Residue replacements in an antibody Fv against an NMN adenylyltransferase/Nudix hydrolase

The starting design is an antibody Fv set against the bifunctional NMN adenylyltransferase/Nudix hydrolase of Hartmannibacter diazotrophicus. The target sequence may cover just one domain of that protein.

Target: MGDWPVMPRLGVSAAVWHAGRLLLVRRGKAPYAGLWSLPGGHVEAGELLADAARREVLEECGLSIETVGVPSLLESVRHDGDGHLAAHYVIAVFAGRLVGSDAIHAGDDAEEAGWHEPEVLSILPHTPGLLRYAFEARDKLPDEACP

Starting design: VH: DVQLQESGPSLVKPSQTLSLTCSVTGDSINIDRWSWIRKFPGNRLEYMGFVQIDGYTSYNPSLKSRISITRDTSKNQYYLDLNSVTTEDTATYYCANIFGLYWGQGTLVTVSA VL: DIVLTQSPATLSVTPGNSVSLSCRASQSVYMFLHWYQQKSHESPRLLIKYRKKRVSGIPSRFSGSGSGTDFTLSINSVETEDFGMYFCQQNFDDHHTFGGGTKLEIK

Numbering runs sequentially along each chain, with no antibody scheme, and VH or VL marks a binder residue. The light chain sits on the target's helices. VL Tyr30, Met31, Phe32 and Phe92 gather around target Phe135, while VL Lys53 and Asp93 form salt bridges with target Glu119 and Arg132, respectively. VL Tyr50 meets target Glu119 and Ser122, and VL Asp94 hydrogen bonds to the backbone of target Gly129. The heavy chain lays CDR-H2 across target Tyr32, Leu35, Pro125 and Pro128, and VH Arg33 reaches the backbone of target Ser122.

All structures and outcomes here are computed rather than measured, with each change in binding read from how a structure prediction model scores that variant's interface. Each variant is built on and compared with the best design so far, called the reference.

1. VL Met31Glu and VL Phe92His, made together, rank far lower than the starting design. In CDR-L1, the methionine rests on target Pro118 and Phe135, and glutamate trades that for a salt bridge with target Arg138. In CDR-L3, the phenylalanine covers target Leu131, Arg132 and Phe135, of which histidine keeps only Arg132. The bond from VL Asp94 to target Gly129 also goes. The new charge pair apparently cannot make up for the lost nonpolar contact, though the cost cannot be divided between the replacements. Neither is kept.

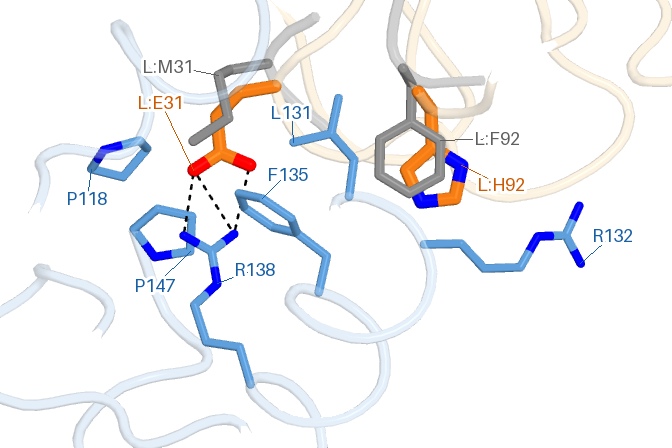
VL Met31Glu and VL Phe92His, with old side chains in gray, new ones in orange, and target residues including Pro118, Leu131, Arg132, Phe135 and Arg138 in blue. Throughout, dashed lines are the polar contacts of just the one model drawn; some don't hold up in repeat predictions, and the text doesn't count them.

2. VH Asp54Asn ranks higher and becomes the reference. The aspartate in CDR-H2 leans on target Leu35, whereas asparagine hydrogen bonds to the backbone of target Ala33. Nearby, VH Tyr56 leaves target Pro128 for Leu35 and gains bonds to the backbone of target Tyr32 and Ala33. A neutral amide, which can donate a hydrogen bond, plausibly suits this uncharged patch better than a carboxylate does.

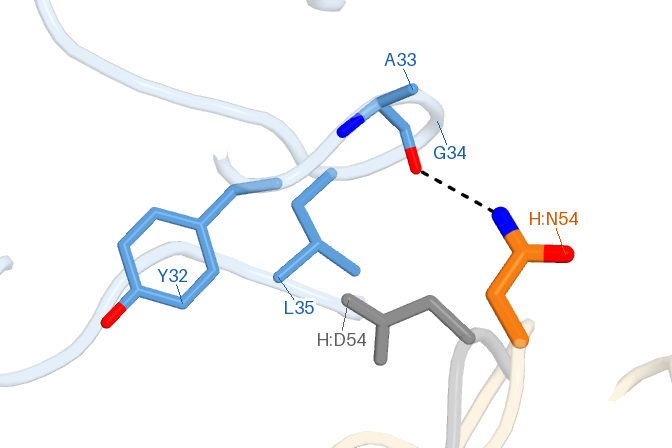
VH Asp54Asn beside target Tyr32, Ala33, Gly34 and Leu35.

3. With VH Ile29Val and VH Arg33Ser, the ranking is about the same, and the reference stays. Both lie in CDR-H1, where neither residue at position 29 makes lasting contact with the target. Serine gives up the arginine's bond to the backbone of target Ser122, and VH Tyr56 loses its bond to target Ala33. Those interactions appear to be dispensable here.

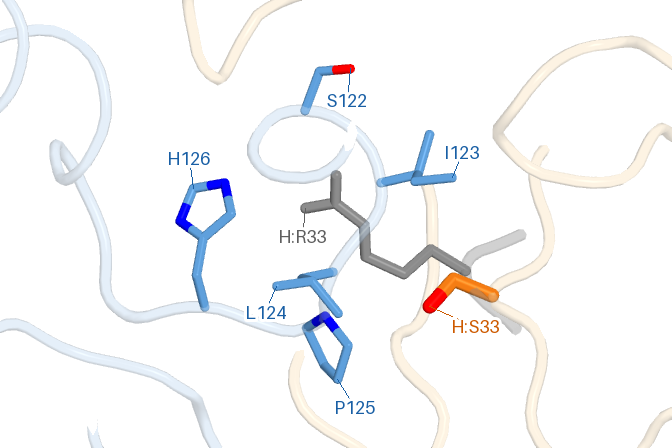
VH Arg33Ser with the target stretch from Ser122 to His126.

4. Pairing VH Arg33Ile with VH Asn54Val comes out roughly level with the reference, and neither is carried forward. Isoleucine exchanges the bond to target Ser122 for contact with target Pro125, while valine only grazes target Ala33, where asparagine has a hydrogen bond. Elsewhere, VH Ile98 picks up target Ile123 and VL Phe32 lets go of target Pro118. New nonpolar contacts may offset the lost bonds, but the separate effects are unknown.

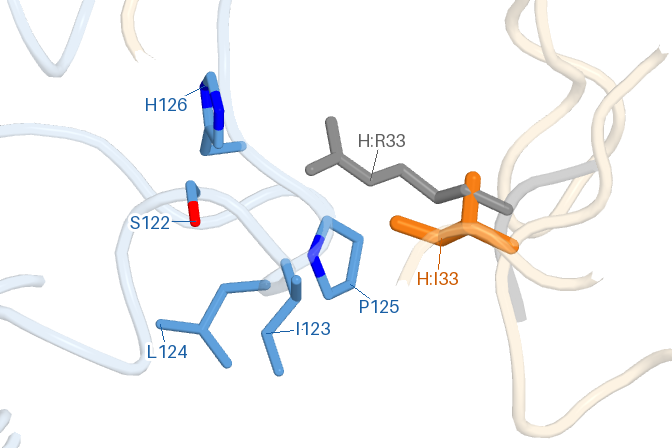
VH Arg33Ile near target Ser122, Ile123, Leu124, Pro125 and His126.

5. VL Tyr30Ile is far inferior by the score. This CDR-L1 tyrosine lies against target Phe135 and Asp139 and hydrogen bonds to the aspartate. Isoleucine retains only the Phe135 contact. Across the interface, VH Tyr56 returns to target Pro128 and loses its backbone bonds. The likely problem is that a short, branched side chain has neither the reach nor the hydroxyl to engage target Asp139.

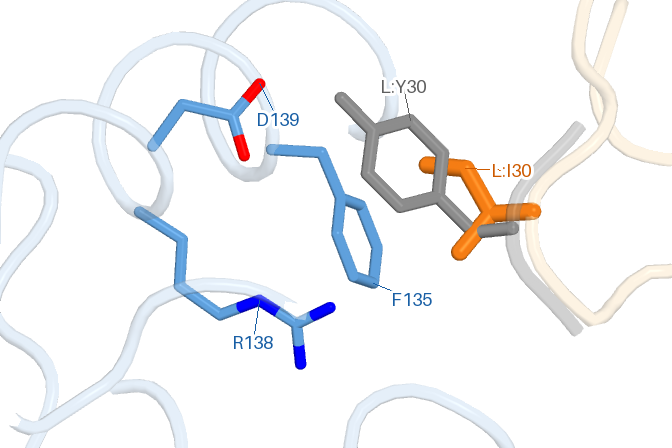
VL Tyr30Ile with target Phe135, Arg138 and Asp139.

6. VL Tyr30Met also ranks far lower. The model cannot place this variant on the target reliably, so there are no new contacts to compare. Methionine is longer and more flexible than isoleucine, but it likewise lacks a ring to lay on target Phe135 and a donor for target Asp139. Together, these variants suggest that hydrophobicity alone is not enough, and the tyrosine stays.

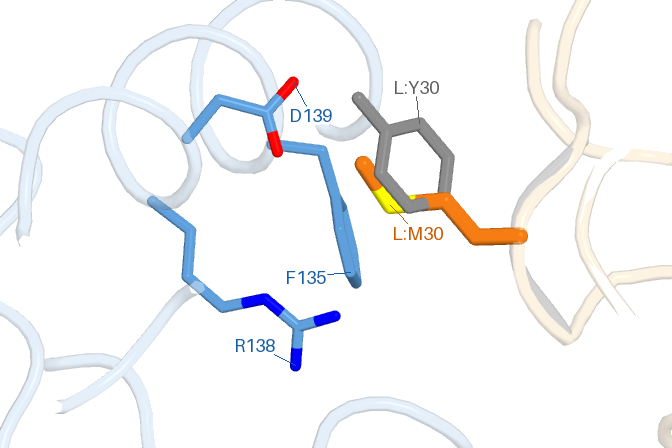
VL Tyr30Met, laid onto the reference's pose, with target Phe135, Arg138 and Asp139.

7. On its own, VL Phe92His ranks far below the reference. Phenylalanine spans target Leu131, Arg132 and Phe135, whereas the histidine variant yields no trustworthy arrangement of the complex. A smaller, more polar ring is presumably a poor match for that helical surface. This agrees with the first variant, though it leaves the effect of VL Met31Glu unresolved.

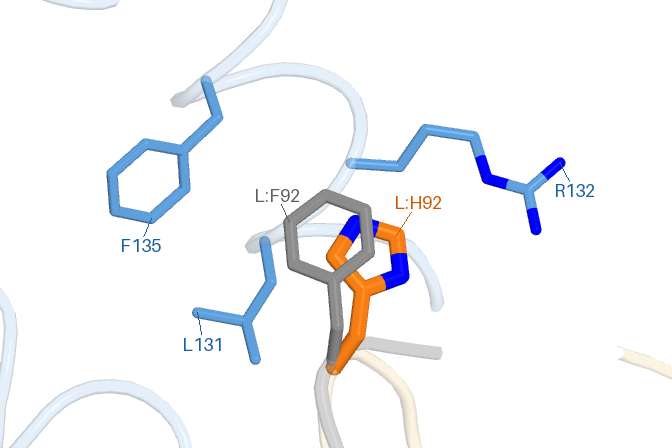
VL Phe92His next to target Leu131, Arg132 and Phe135.

8. The replacement VL Asp94Gln leaves the design far inferior by the score. The CDR-L3 aspartate bonds to the backbone of target Gly129, while glutamine merely brushes target His126 and Thr127. VH Asn54 and Tyr56 also lose their backbone bonds to the target. A short carboxylate is a good acceptor for a backbone NH, and the longer, neutral amide probably cannot reproduce that fit.

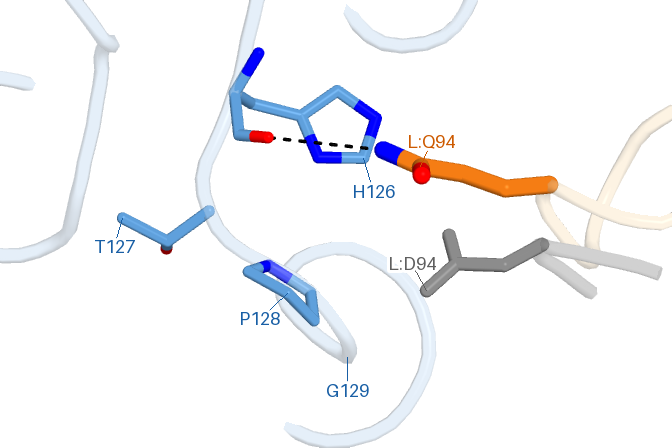
VL Asp94Gln alongside target His126, Thr127, Pro128 and Gly129.

9. VL Asp94Thr ranks far lower as well. Threonine stays near target Gly129 but makes only glancing contact, without the hydrogen bond. VH Tyr56 loses its hold on target Tyr32 and Ala33 too. Since both a longer and a more compact polar residue fall short, the site seems to want aspartate's particular charge and geometry. The reference is unchanged.

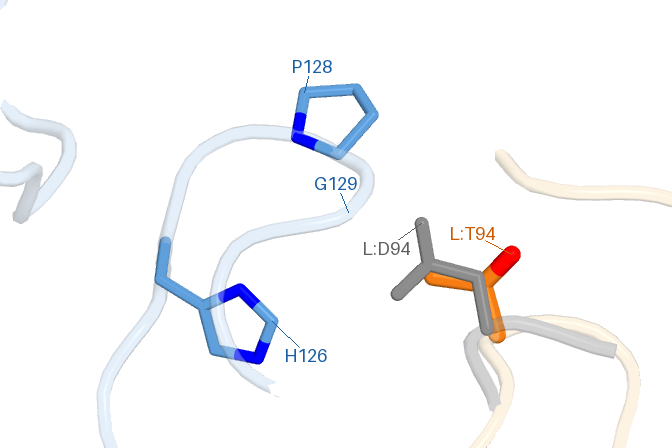
VL Asp94Thr with target His126, Pro128 and Gly129.

10. VH Gln52Trp is superior by the score and joins VH Asp54Asn in the reference. The CDR-H2 glutamine touches only target Pro125, but tryptophan lies along target Ile123, Leu124, Pro125 and His126. VH Tyr56 gives up its bonds to the backbone of target Tyr32 and Ala33. The broad indole's coverage of the loop appears to outweigh that loss.

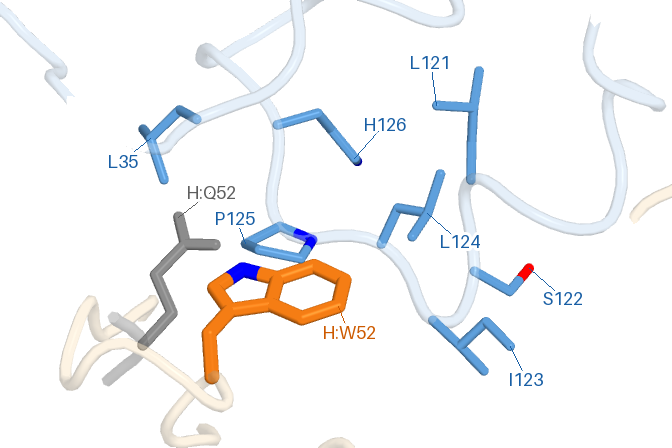
VH Gln52Trp with target Leu35 and the stretch from Leu121 to His126.

11. VL Tyr50Arg ranks lower than the new reference and is dropped. The CDR-L2 tyrosine bonds to target Ser122 and to the backbone of target Glu119. Arginine still rests against Glu119, but makes neither bond and forms no salt bridge. VL Asn91 also loses its bond to target Ser122, while VL Phe32 shifts from target Pro118 to Ser122 and VH Arg33 gains a bond to the backbone of target Ile123. The disrupted hydrogen bonding around the serine is a plausible cause, and a nearby opposite charge does not guarantee an ion pair.

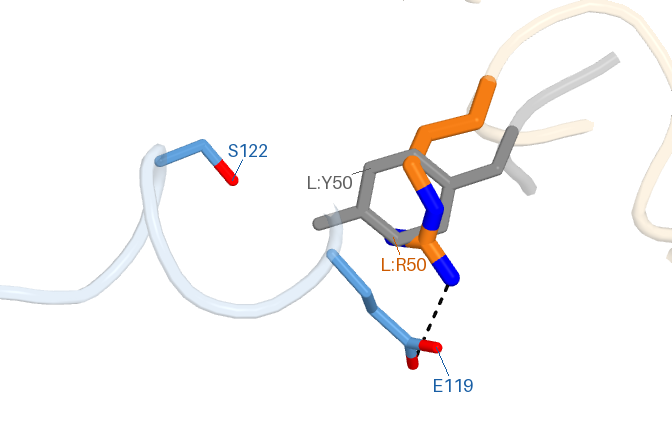
VL Tyr50Arg beside target Glu119 and Ser122.

12. Together, VH Arg33Ser and VL Asn91Asp rank higher, and both enter the reference. Serine again loses the arginine's bond to target Ser122. In CDR-L3, aspartate keeps the asparagine's hydrogen bond to that same target residue and also nestles against it. VH Tyr56 recovers its backbone bonds, VL Met31 takes over target Pro118 from VL Phe32, and VL Tyr50 loses its bond to target Ser122. The level result of variant 3 hints that the aspartate contributes, but neither replacement is tested alone, so the gain belongs to the pair.

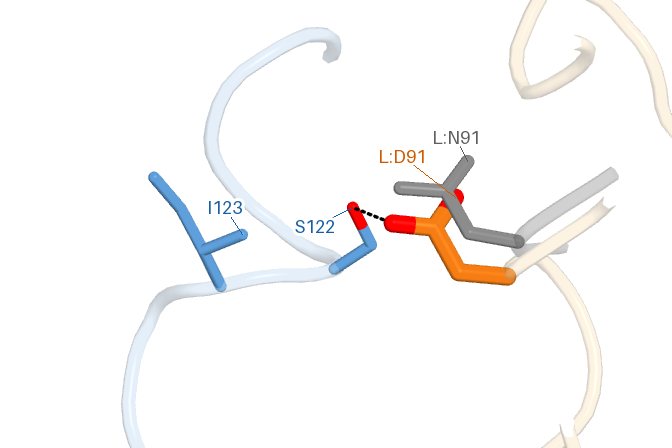
VL Asn91Asp with target Ser122 and Ile123.

13. By the score, VL Phe32Asn is inferior to the reference. The CDR-L1 phenylalanine bridges the target's helices, touching Glu119 and Ser122 on one side and Leu131 and Phe135 on the other. Asparagine offers only a hydrogen bond to target Ser122, although VL Met31 gains contact with target Glu119. The small amide probably leaves too much of this space unfilled, and it is not kept.

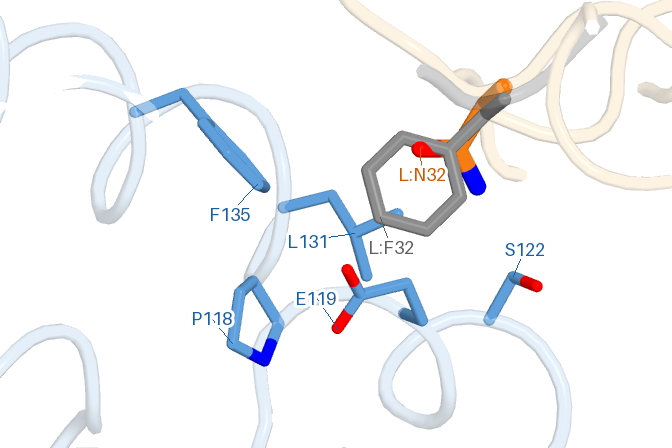
VL Phe32Asn among target Pro118, Glu119, Ser122, Leu131 and Phe135.

14. VH Tyr56Ile makes little difference to the ranking, so the tyrosine remains. Isoleucine holds on to target Leu35 but loses the ring's contact with target Tyr32 and the bonds to the backbone of target Tyr32 and Ala33. Those bonds come and go in earlier variants, and this result suggests that their loss is not the main cause of the large drops there.

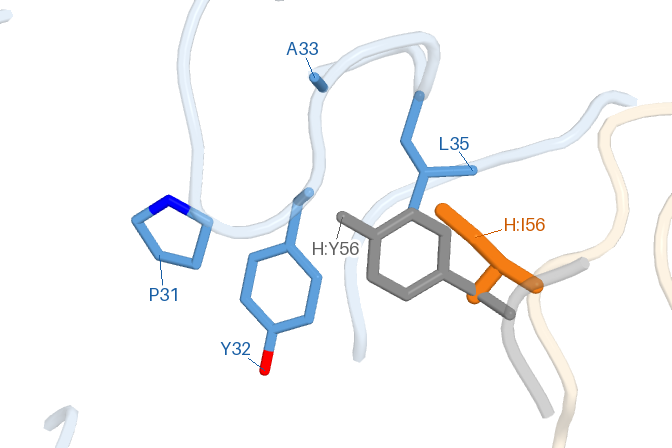
VH Tyr56Ile near target Pro31, Tyr32, Ala33 and Leu35.

15. VL Phe32Tyr ranks about even with the reference and is not adopted. Tyrosine preserves the ring's contacts with target Glu119, Ser122, Leu131 and Phe135, and it also touches target Pro118 and bonds to its backbone. The ring seems to be what matters. The added bond may only repay the cost of taking a hydroxyl out of water.

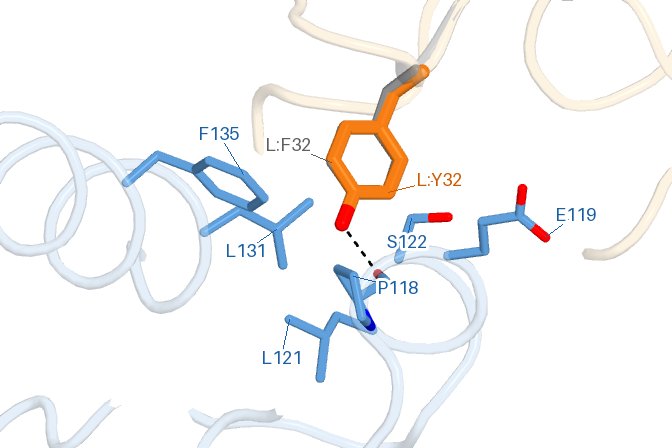
VL Phe32Tyr with target Pro118, Glu119, Leu121, Ser122, Leu131 and Phe135.

16. With VL Phe32Arg, the design ranks far lower, and the phenylalanine stays. No dependable placement emerges, so new contacts cannot explain the result. A reasonable inference is that a long, charged side chain fits badly where the ring meets target Leu131 and Phe135. That would be consistent with tyrosine being tolerated and asparagine ranking lower.

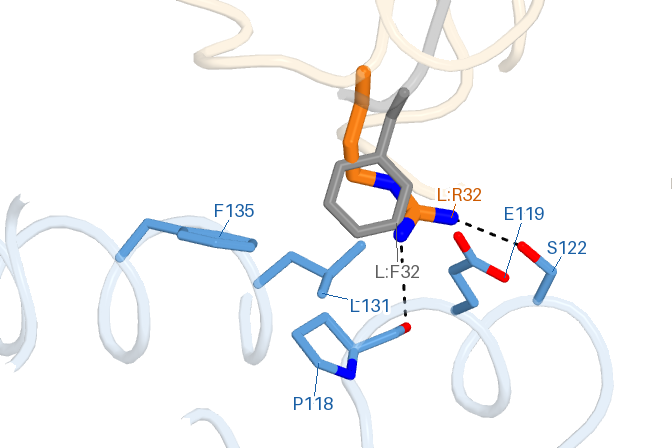
VL Phe32Arg and target Pro118, Glu119, Ser122, Leu131 and Phe135.

17. The combination of VL Asp91Asn and VL Asp94Ser is inferior by the score and is set aside. Asparagine keeps the bond to target Ser122 but loses the close packing, and serine lets go of target Pro128 and Gly129. Neighbors rearrange too: among other shifts, VH Phe99 and VL Tyr50 gain interactions with target Ser122, while VH Ile98 leaves target Ile123. Losing the Gly129 bond fits the other results at VL position 94, but the reversion at 91 may also play a part.

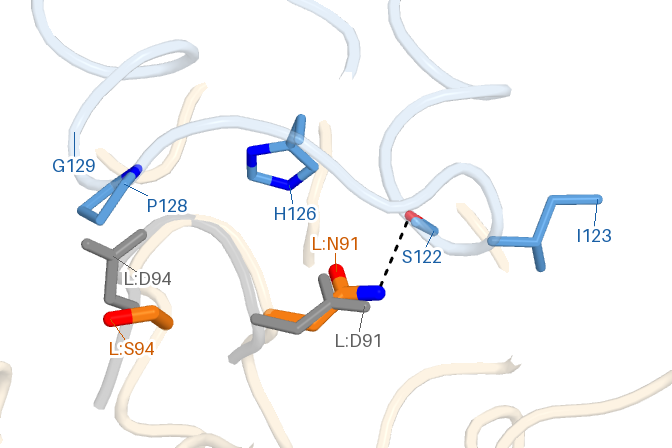
VL Asp91Asn and VL Asp94Ser with target Ser122, Ile123, His126, Pro128 and Gly129.

The best design overall is variant 12, which carries VH Arg33Ser, VH Gln52Trp, VH Asp54Asn and VL Asn91Asp. It ranks far higher than the starting design, and its interface is predicted with confidence.

Final design: VH: DVQLQESGPSLVKPSQTLSLTCSVTGDSINIDSWSWIRKFPGNRLEYMGFVWINGYTSYNPSLKSRISITRDTSKNQYYLDLNSVTTEDTATYYCANIFGLYWGQGTLVTVSA VL: DIVLTQSPATLSVTPGNSVSLSCRASQSVYMFLHWYQQKSHESPRLLIKYRKKRVSGIPSRFSGSGSGTDFTLSINSVETEDFGMYFCQQDFDDHHTFGGGTKLEIK

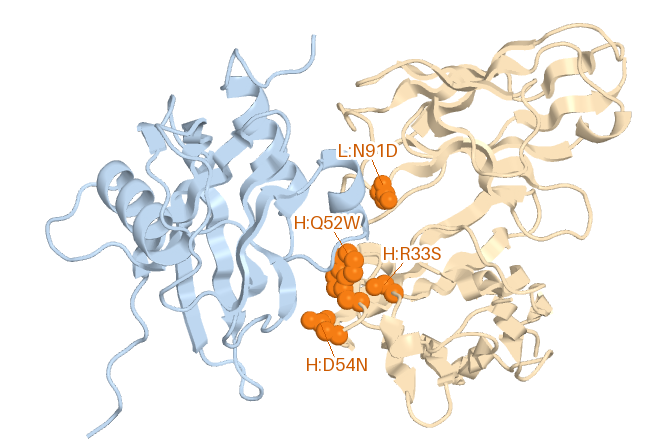
The whole final complex, with the target in pale blue, the binder in pale orange, and side chains that differ from the start as orange spheres.

Against this target, the predictions favor aromatic side chains on the helical face around Phe135. That means tyrosine at VL 30, where it also bonds to target Asp139, phenylalanine or tyrosine at VL 32, and phenylalanine at VL 92. Around that core they favor aspartate at VL 94 for the backbone of target Gly129, and tyrosine over arginine at VL 50. Aspartate at VL 91, facing target Ser122, is favored in combination with serine at VH 33. The salt bridges from VL Lys53 and Asp93 persist, but their importance is untested.

On the heavy chain, the predictions favor a broad tryptophan at VH 52 along target Ile123 to His126, and neutral asparagine over aspartate at VH 54. VH 33 and 56 look more forgiving. The changes to avoid, for predicted binding, are swapping the light chain's interface rings for aliphatic, small polar or charged side chains, and replacing VL Asp94 with a neutral polar residue.